# A nanobody against an AbiEii/AbiGii toxin family protein

The target was a nucleotidyl transferase of the AbiEii/AbiGii toxin family, from Actinomycetes.

Target sequence: MQAAEKLHAYSRTYEGGRVSSRAKDLVDLALIAHLFTLDADQLRRAIEDEFAARATHKKPQHLPPSPEQWREPFGQLAAAVGLDRDLDVGRGAAAAMFDPILKHQIQAGTWSPETQQWTNITTS

Starting nanobody, numbered sequentially rather than by an antibody scheme: EVQLVESGGGLVQAGESLRLSCAASGSGHSIHLAGWYRQPPGKQREGVAAIGIEGSELYAESVKGRFAISKANAKNTVYLQMNSLRPEDTAVYYCKVLPRLGNYWGQGTQVTVSS

Structure prediction before any mutation:
């Protein structure tokens, strides 16, 4: 599942990693949040499987904060794909999708890209 | 001002293929972002595929491995190749090209997949 793979990549700390590459991962997560309907149980299982299969780092308990140095490269990349240029808006969209899953706040639900919310939820 | 024309829909049998086209006019510029959406009967519109940053391809899980998005900048056209079609792929398909994601939609093209 692309969402789980990109969360794993975004949350990984790379020594010597390129800033533009990492800002790209947040842009792709924000695109996923704006484009695709997701199932909460499917997403949770895919995240667990991804971090178990690629155990380079622990599964985060929330979407990690974005470094401030990403602000300008994120703004350029986001504009190129029609997203809001504000880094905080982009991270906020990805966090709204992932945090309820990572924090175990919902058991079931459907992510609505149109409303930017989990719908038809069953709480944990 | 950009105008989008979707085409290539139709009635096909399960397992067949269709190629959707979306031609952009009035822009005079290269297509940078391209996305395809669909609205199944009685359901909300959902994203199907997009060309993301640096040409990365994003797909809904339900179509991954069966659908392929591409673009031809010389023609200002974006394509959706749909292989191994299933009845659940039945929907009106819409494209979107820059400047932004949102509620701006074209007329769409109907795809109907019979079993």
């Amino acid at each position: 599942m692309q969402a789980a793979e990109k969360l794993h990549a975004y949350s990984r700390t790379y020594e010597g990693g390129r800033v533009s590459s990492r800002a790209k991962d947040l842009v792709d997560l924000a695109l996923i949040a704006h484009l695709f309907t997701l199932d909460a149980d499917q997403l949770r299982r895919a995240i667990e499987d991804e971090f178990a299969a690629r155990a380079t780092h622990k599964k985060p308990q929330h979407l990690p904060p974005s470094p401030e140095q990403w602000r300008e490269p994120f703004g350029q990349l986001a504009a190129a794909v029609g997203l809001d240029r504000d880094l905080d808006v982009g991270r906020g969209a990805a966090a709204a999708m992932f945090d309820p899953i990572l924090k175990h706040q919902i058991q079931a639900g459907t992510w609505s890209p149109e409303t930017q919310q989990w719908t038809n939820i069953t709480t944990s | 001002e950009v105008q989008l024309v979707e085409s290539g829909g139709g009635l096909v049998q399960a397992g067949e293929s269709l190629r959707l086209s979306c031609a952009a006019s009035g822009s005079g510029h290269s297509i940078h972002l391209a996305g395809w959406y669909r609205q199944p009967p009685g359901k909300q519109r959902e994203g199907v595929a997009a060309i993301g940053i640096e040409g990365s391809e994003l797909y809904a899980e339900s179509v991954k491995g069966r659908f392929a998005i591409s673009k031809a900048n010389a023609k200002n056209t974006v394509y959706l190749q749909m292989n191994s079609l299933r009845p659940e792929d039945t929907a009106v398909y819409y494209c979107k090209v820059l400047p932004r994601l949102g509620n701006y939609w074209g007329q769409g093209t109907q795809v109907t997949v019979s079993s």

All structures and outcomes here came from a structure prediction model, not from measurement, and real binding may differ.

## CDR1 and CDR3 near target Val81

The first round made H32L in CDR1, where the binder's His32 only grazed target Ala80. Predicted binding was essentially unchanged, and the starting design remained the parent sequence. Leu32 brushed target Ala79, Ala80 and Gly82, probably too lightly for a more hydrophobic side chain to matter.

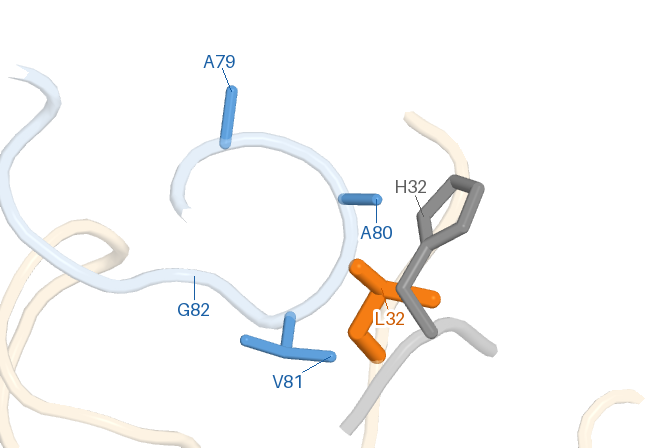
H32L beside target Ala79, Ala80, Val81 and Gly82, with the old side chain in gray, the new one in orange and target residues in blue. In every panel, a dashed line is a polar contact in that particular model; the description keeps to bonds found in a majority of the models.

Round 2 made R100L in CDR3, replacing an arginine that had no consistent contact with the target. The variant was a better predicted binder and became the parent sequence. Leu100 formed a backbone-to-backbone hydrogen bond with target Val81. Binder Leu33 also gained packing against target Ala80, and binder Leu101 against target His34 and Leu83. Since the new bond used the main chain, the leucine may have helped by changing how the loop lay.

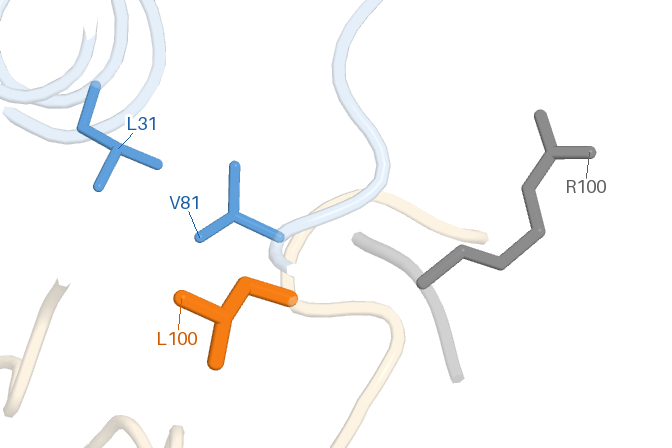
R100L with target Leu31 and Val81, the old binder overlaid on the new pose.

In round 3, L98V shortened a CDR3 side chain that rested on target Val81. The mutation was predicted to boost binding and was carried forward. Val98 still packed against Val81, but the backbone bond from binder Leu100 disappeared, as did the packing of binder Glu54 on target Lys24 and binder Leu101 on target His34. These contacts did not explain the gain.

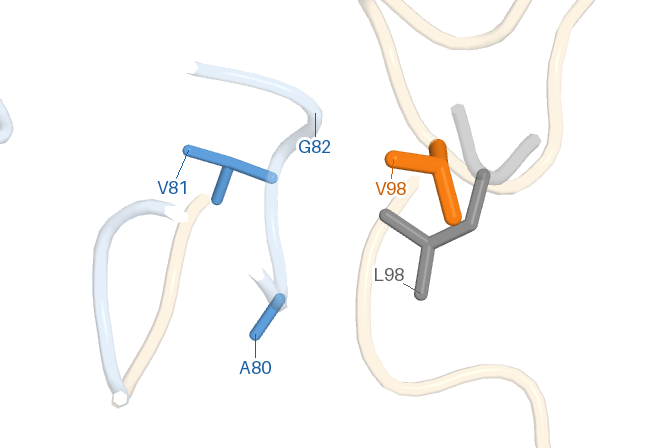
L98V next to target Ala80, Val81 and Gly82.

Round 4 tested L101D, at a CDR3 leucine that by then had no stable partner on the target. Predicted binding was much weaker, and the leucine stayed. Asp101 found no partner either, while target Ala80 lost its contact with binder Leu33 and gained one with binder His32. The charge may have disturbed the loop, though the contacts gave no clear cause for so large a loss.

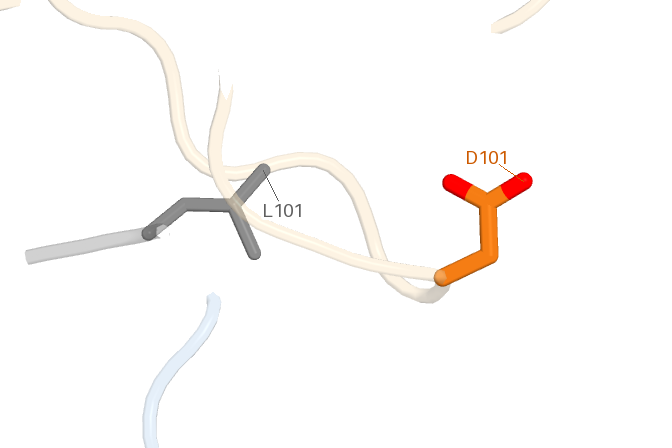
L101D, with no target residue near enough to be drawn.

## Binder position 33 and the CDR2 strand

Round 5 combined L33N, A50V, L58P and Y59V. In the parent sequence, Leu33 lay against target Ala80 and Val81, Ala50 grazed target Leu35, Leu58 packed against target Lys6, Leu31, Ile32 and Phe36, and the Tyr59 backbone hydrogen-bonded to target Gln2. The variant was far less likely to bind, by the model, and was dropped.

Asn33 bonded to the backbone of target Ala80 and Val50 packed against target Leu35, but Pro58 reached only target Phe36, and binder Glu57 lost its backbone bond to target Gln2. Proline, which restricts the backbone and lacks an amide hydrogen, was a plausible cause, though it was not tested alone.

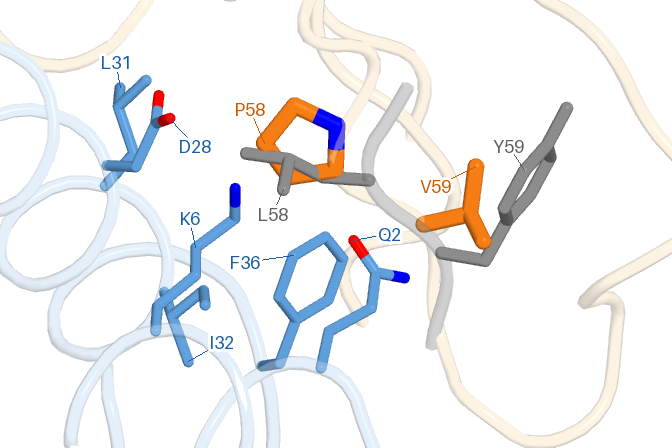
L58P and Y59V with target Gln2, Lys6, Leu31, Ile32 and Phe36.

Round 6 brought together L33I, I53M, S56K and L58E. Besides the two leucines just described, it replaced Ile53, which sat against target Leu77 and Val81, and Ser56, which hydrogen-bonded to target Asp28. This was a much poorer predicted binder, so the parent sequence stood. The model could not place it reliably on the target. A charge in the largely hydrophobic site of binder Leu58 may have been costly, but any of the mutations could have contributed.

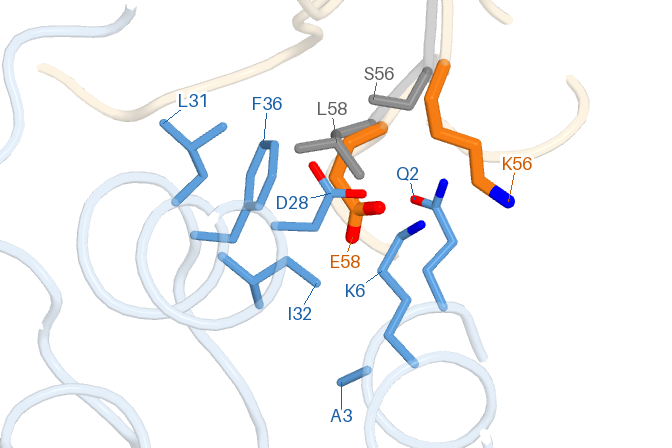
L58E and S56K overlaid on the parent's pose, near target Lys6, Asp28, Leu31, Ile32 and Phe36.

In round 7, S56E alone replaced the serine bonded to target Asp28. It was predicted to destabilize the complex greatly, and the parent sequence was retained. Glu56 made a salt bridge with target Lys24 but sat close to the negative Asp28, and binder Leu33 lost touch with target Ala80. In this setting, the salt bridge apparently did not make up for the repulsion and the lost hydrogen bond.

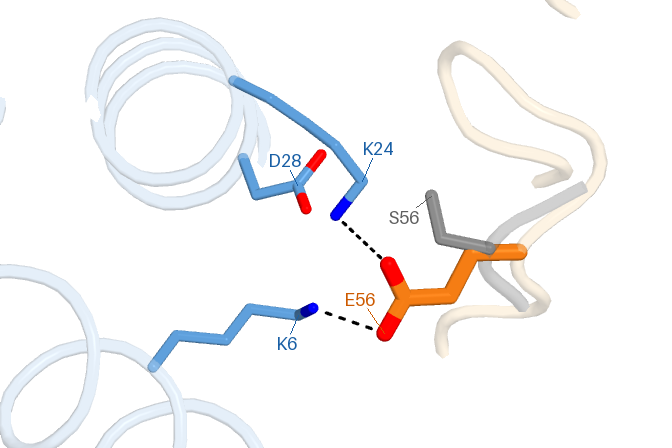
S56E among target Lys6, Lys24 and Asp28.

Round 8 made L33F, enlarging the CDR1 residue that lay on target Ala80 and Val81. The variant was about as likely to bind, by the model, and was not adopted. Phe33 packed against target Leu31, Leu35 and Val81, and binder Glu54 regained contact with target Lys24. The ring seemed to trade one hydrophobic fit for another of similar worth.

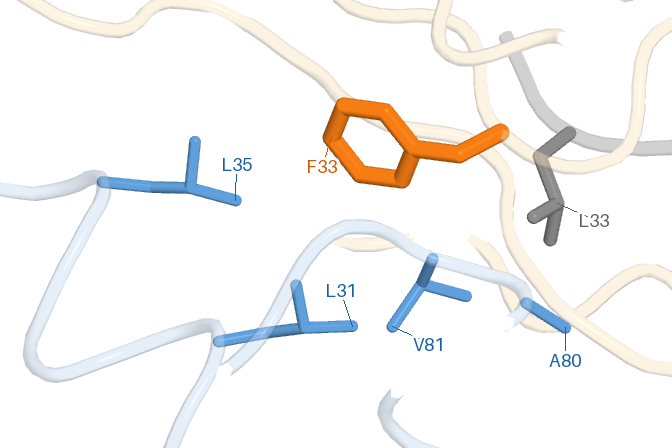
L33F with target Leu31, Leu35, Ala80 and Val81.

Round 9 applied L33R, A50V, L58I and Y59N to the positions changed in round 5, which faced target Ala80 and Val81, Leu35, the patch around Ile32, and Gln2, respectively. Predicted binding was weaker, and the set was discarded. Arg33 and Asn59 kept their predecessors' contacts, Val50 packed against target Leu35 and Phe36, and Ile58 gained target Gln2 and Asp28 while losing Leu31. Binder Ile53 gained a backbone bond to target Asp28, but binder Glu54 came near target Asp25 and Asp28. That repulsion, or arginine's charge on a nonpolar surface, may have outweighed the gains.

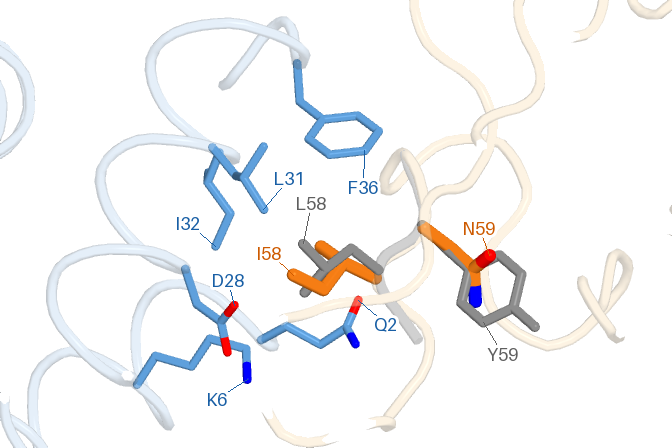
L58I and Y59N with target Gln2, Lys6, Asp28, Leu31, Ile32 and Phe36.

Round 10 tried L33M, again replacing the leucine on target Ala80 and Val81. The mutation was predicted to diminish binding and was not kept. Met33 held on to Val81 alone, suggesting that a flexible, unbranched chain fitted this surface less snugly than leucine or phenylalanine.

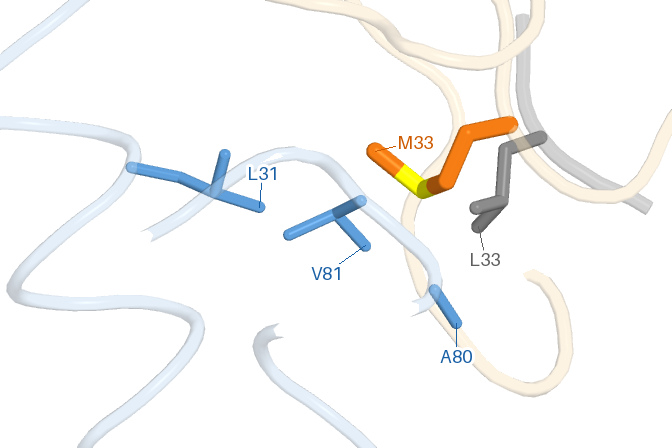
L33M beside target Leu31, Ala80 and Val81.

In round 11, L58V trimmed the side chain that spanned target Lys6, Leu31, Ile32 and Phe36. The result was a far poorer predicted binder, and the parent sequence stayed. No dependable binding pose emerged. Valine is hydrophobic too, but it is shorter and branches next to the backbone, so it probably could not reach across the patch.

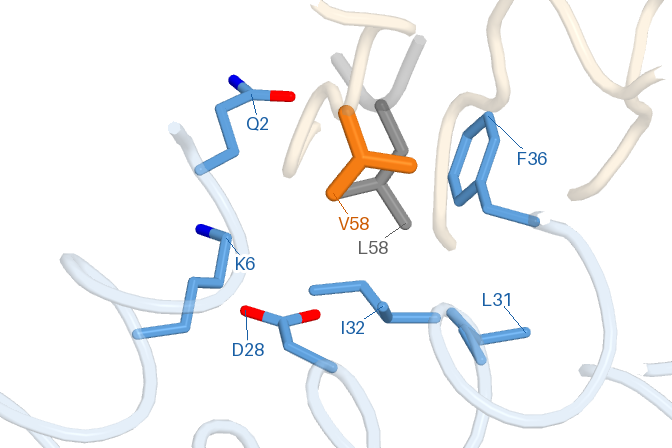
L58V with target Lys6, Leu31, Ile32 and Phe36.

Round 12 combined L33F, S56E, L58F and N103S. Binder Leu33 had touched target Ala80 and Val81, Ser56 had bonded to target Asp28, Leu58 had covered the patch around target Ile32, and Asn103 in CDR3 had made no lasting contact. Predicted binding was stronger, and all four mutations entered the parent sequence.

Phe58 kept the leucine's partners and added target Gln2 and Asp28. Glu56, though still near Asp28, formed salt bridges with both target Lys6 and Lys24. Phe33 packed against target Leu31 and Val81, and Ser103 brushed target Gly82. Elsewhere, binder Gln44 hydrogen-bonded to target Ser112, and binder Ala50 settled onto target Leu35. Alone, L33F had been neutral and S56E very unfavorable, so context may have mattered, perhaps through the added bridge to Lys6. No single mutation could be given the credit.

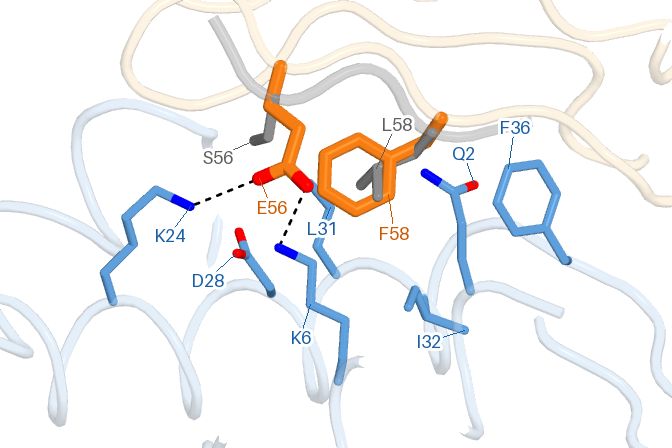
L58F and S56E with target Gln2, Lys6, Lys24, Asp28, Leu31, Ile32 and Phe36.

Round 13 made F33Y, E56I, F58Y and Y59M. These altered the rings on target Val81 and Phe36, the glutamate between the target's lysines, and the tyrosine whose backbone bonded to target Gln2. By the model, the variant was much less likely to bind, and it was set aside. Its placement was too uncertain to read contacts from. Removing the salt bridges and bringing hydroxyl groups into hydrophobic sites were both possible causes.

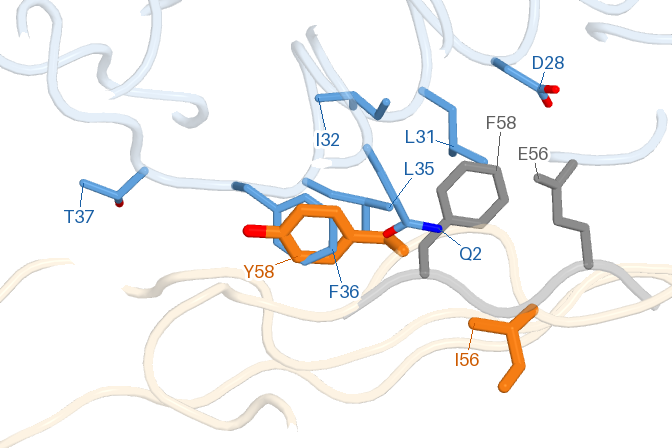
F58Y and E56I overlaid on the parent's pose, near target Asp28, Leu31, Ile32, Leu35 and Phe36.

In round 14, F33D replaced the ring lying against target Leu31 and Val81. It was predicted to diminish binding sharply, and Phe33 stayed. Asp33 touched only Val81, and binder Gln44 lost its bond to target Ser112. A short, charged side chain probably paid to shed its water here and found no polar partner in return.

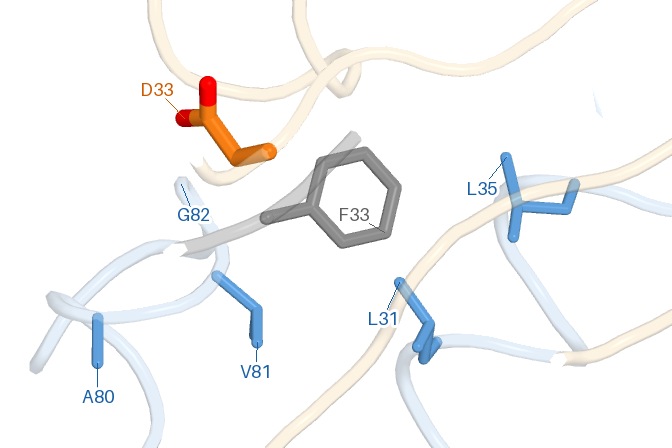
F33D with target Leu31, Leu35, Ala80, Val81 and Gly82.

Round 15 made F33M at the same contact with target Leu31 and Val81. Predicted binding was far weaker, leaving the parent sequence in place. Met33 reached target Leu31, Leu35 and Val81, but the binder shifted: its Gln44 lost target Ser112, its Ala50 lost target Leu35, and its Phe58 lost target Leu31. As in round 10, methionine may have been too flexible to seat this position well.

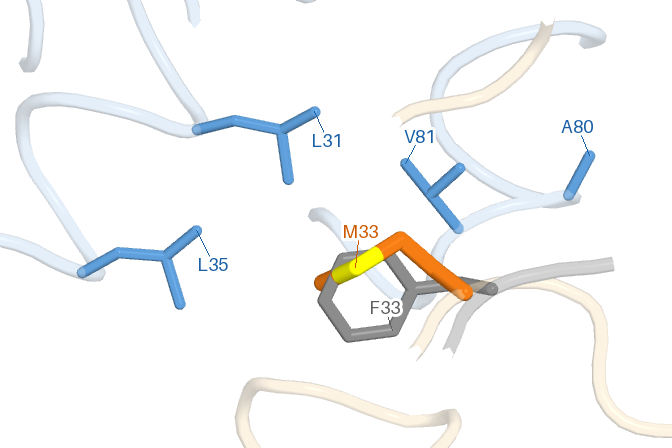
F33M beside target Leu31, Leu35, Ala80 and Val81.

## CDR2 along the target helix bearing Lys24 and Asp28

Round 16 combined F33V, G52L, I53L and E54Q. Binder Phe33 had rested on target Leu31 and Val81, and Ile53 on target Lys24, Val27, Leu77 and Val81, while Gly52 and Glu54 had only skimmed target Val81 and Lys24, respectively. The set was predicted to destabilize the complex and was not carried forward.

In a shifted pose, Leu52 packed against target Asp28, Leu31 and Ile32, the backbones of Leu53 and Gln54 bonded to target Asp28, and Gln54 also bonded to target Asp25. However, Val33 reached only target Val81, binder Glu56 lost its bridge to target Lys24, and binder Gln44 lost target Ser112. The new contacts may have come at the expense of more useful ones.

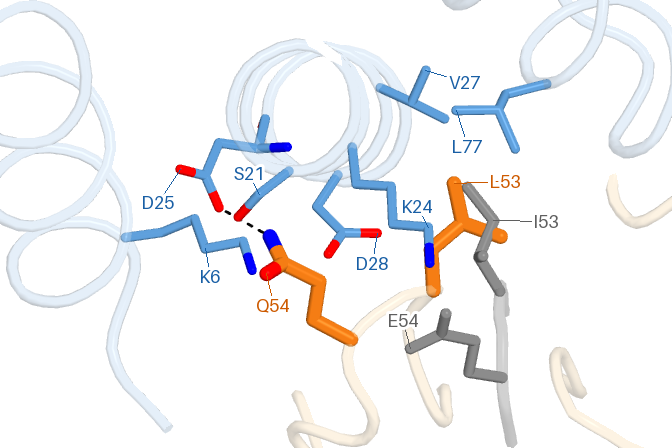
I53L and E54Q with target Lys24, Asp25, Val27, Asp28 and Leu77.

Round 17 tested E54D, shortening an acidic residue in glancing contact with target Lys24. Predicted binding held about level, and the parent sequence was unchanged. Asp54 touched the lysine just as lightly, as might be expected when a peripheral residue keeps its charge.

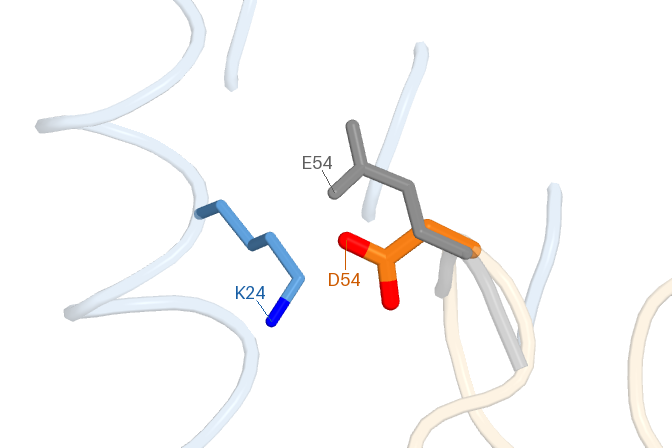
E54D near target Lys24.

Round 18 made H32Y, F33V, E56F and F58M. In the parent sequence, His32 grazed target Ala80, Phe33 lay on target Leu31 and Val81, Glu56 paired with target Lys6 and Lys24, and Phe58 covered the patch around target Ile32. The variant was a much poorer predicted binder and was dropped.

Tyr32 remained peripheral, and Val33 kept the ring's partners. Phe56 took over packing against target Lys6, Asp28 and Leu31, leaving Met58 with target Gln2, Ile32 and Phe36. The pose moved, and despite some new contacts, binder Gly47 lost its backbone bond to target Leu35 and binder Gln44 its bond to target Ser112. Losing these along with the salt bridges probably outweighed the new packing.

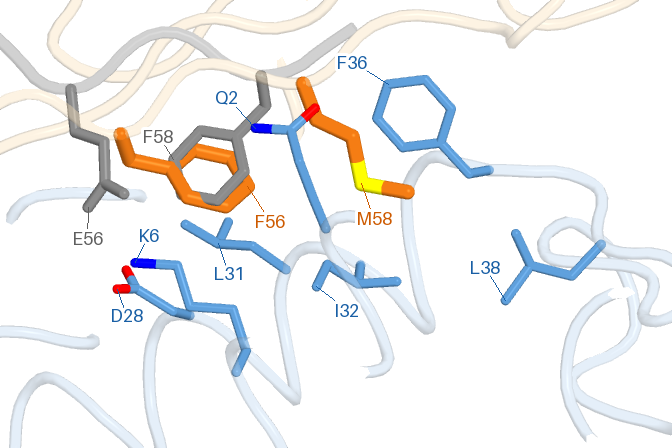
F58M and E56F with target Gln2, Lys6, Asp28, Leu31, Ile32 and Phe36.

In round 19, G52I added a side chain where glycine had just skimmed target Val81. The mutation was predicted to stabilize the complex and joined the parent sequence. Ile52 made only light contact with target Lys24, Leu31 and Val81. Binder Ile53 lost its packing against target Lys24, Val27 and Leu77, while the backbone of binder Arg45 gained a hydrogen bond to target Glu114. Replacing glycine may have stiffened CDR2, but the contacts alone did not clearly explain the improvement.

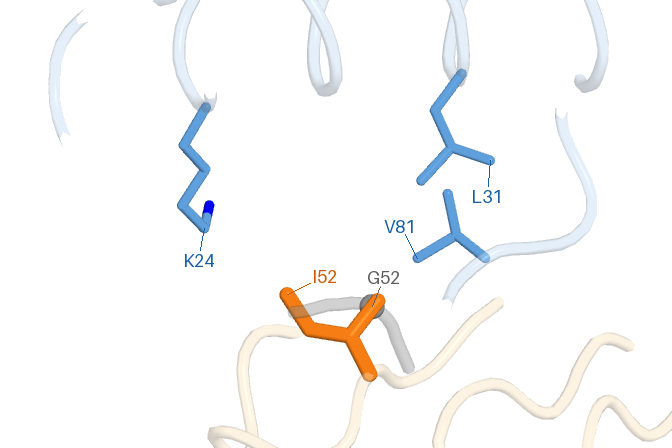
G52I with target Lys24, Leu31 and Val81.

## The whole interface

The best design came from round 19 and carried L33F, G52I, S56E, L58F, L98V, R100L and N103S. It was a far better predicted binder than the starting nanobody, with a confidently modelled interface.

Final sequence: EVQLVESGGGLVQAGESLRLSCAASGSGHSIHFAGWYRQPPGKQREGVAAIIIEGEEFYAESVKGRFAISKANAKNTVYLQMNSLRPEDTAVYYCKVVPLLGSYWGQGTQVTVSS

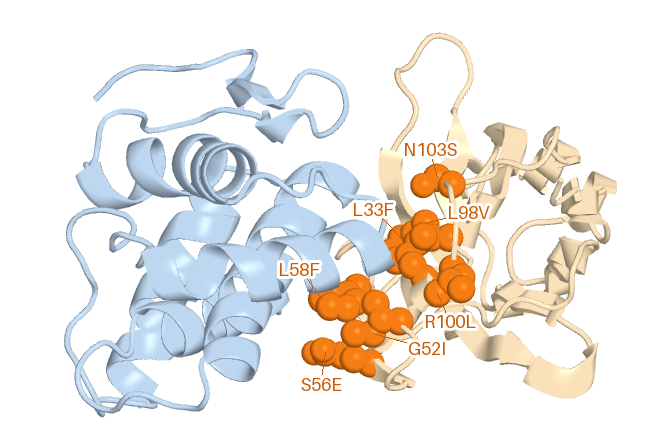
The final complex, with the target in pale blue, the binder in pale orange and side chains that differ from the start as orange spheres.

The predictions favored a binder that covered the target's hydrophobic surface at Leu31, Ile32, Leu35, Phe36 and Val81. Binder position 58 needed a nonpolar side chain with enough reach, leucine or phenylalanine, and the same two suited position 33. At binder position 56, serine could bond to target Asp28, whereas glutamate fared well only in the combination where it bridged both target Lys6 and Lys24. Binder Ile52, Val98 and Leu100 each improved predicted binding as single mutations, possibly through loop shape, while positions 32 and 54 tolerated the single changes tried.

The framework carried much of the remaining interface. Binder Tyr37 and Gly47 held target Leu35, binder Ala60 and Glu61 lay against target Phe36 and Met1, and binder residues 44 to 46 hydrogen-bonded to target Ser112, Glu114 and Thr37. The predictions favored preserving this arrangement, along with the backbone bond from binder Glu57 in CDR2 to target Gln2. In the binder, they argued against methionine or aspartate at 33, valine at 58, aspartate at 101, and combinations that gained local contacts while shifting the pose and giving up established bonds.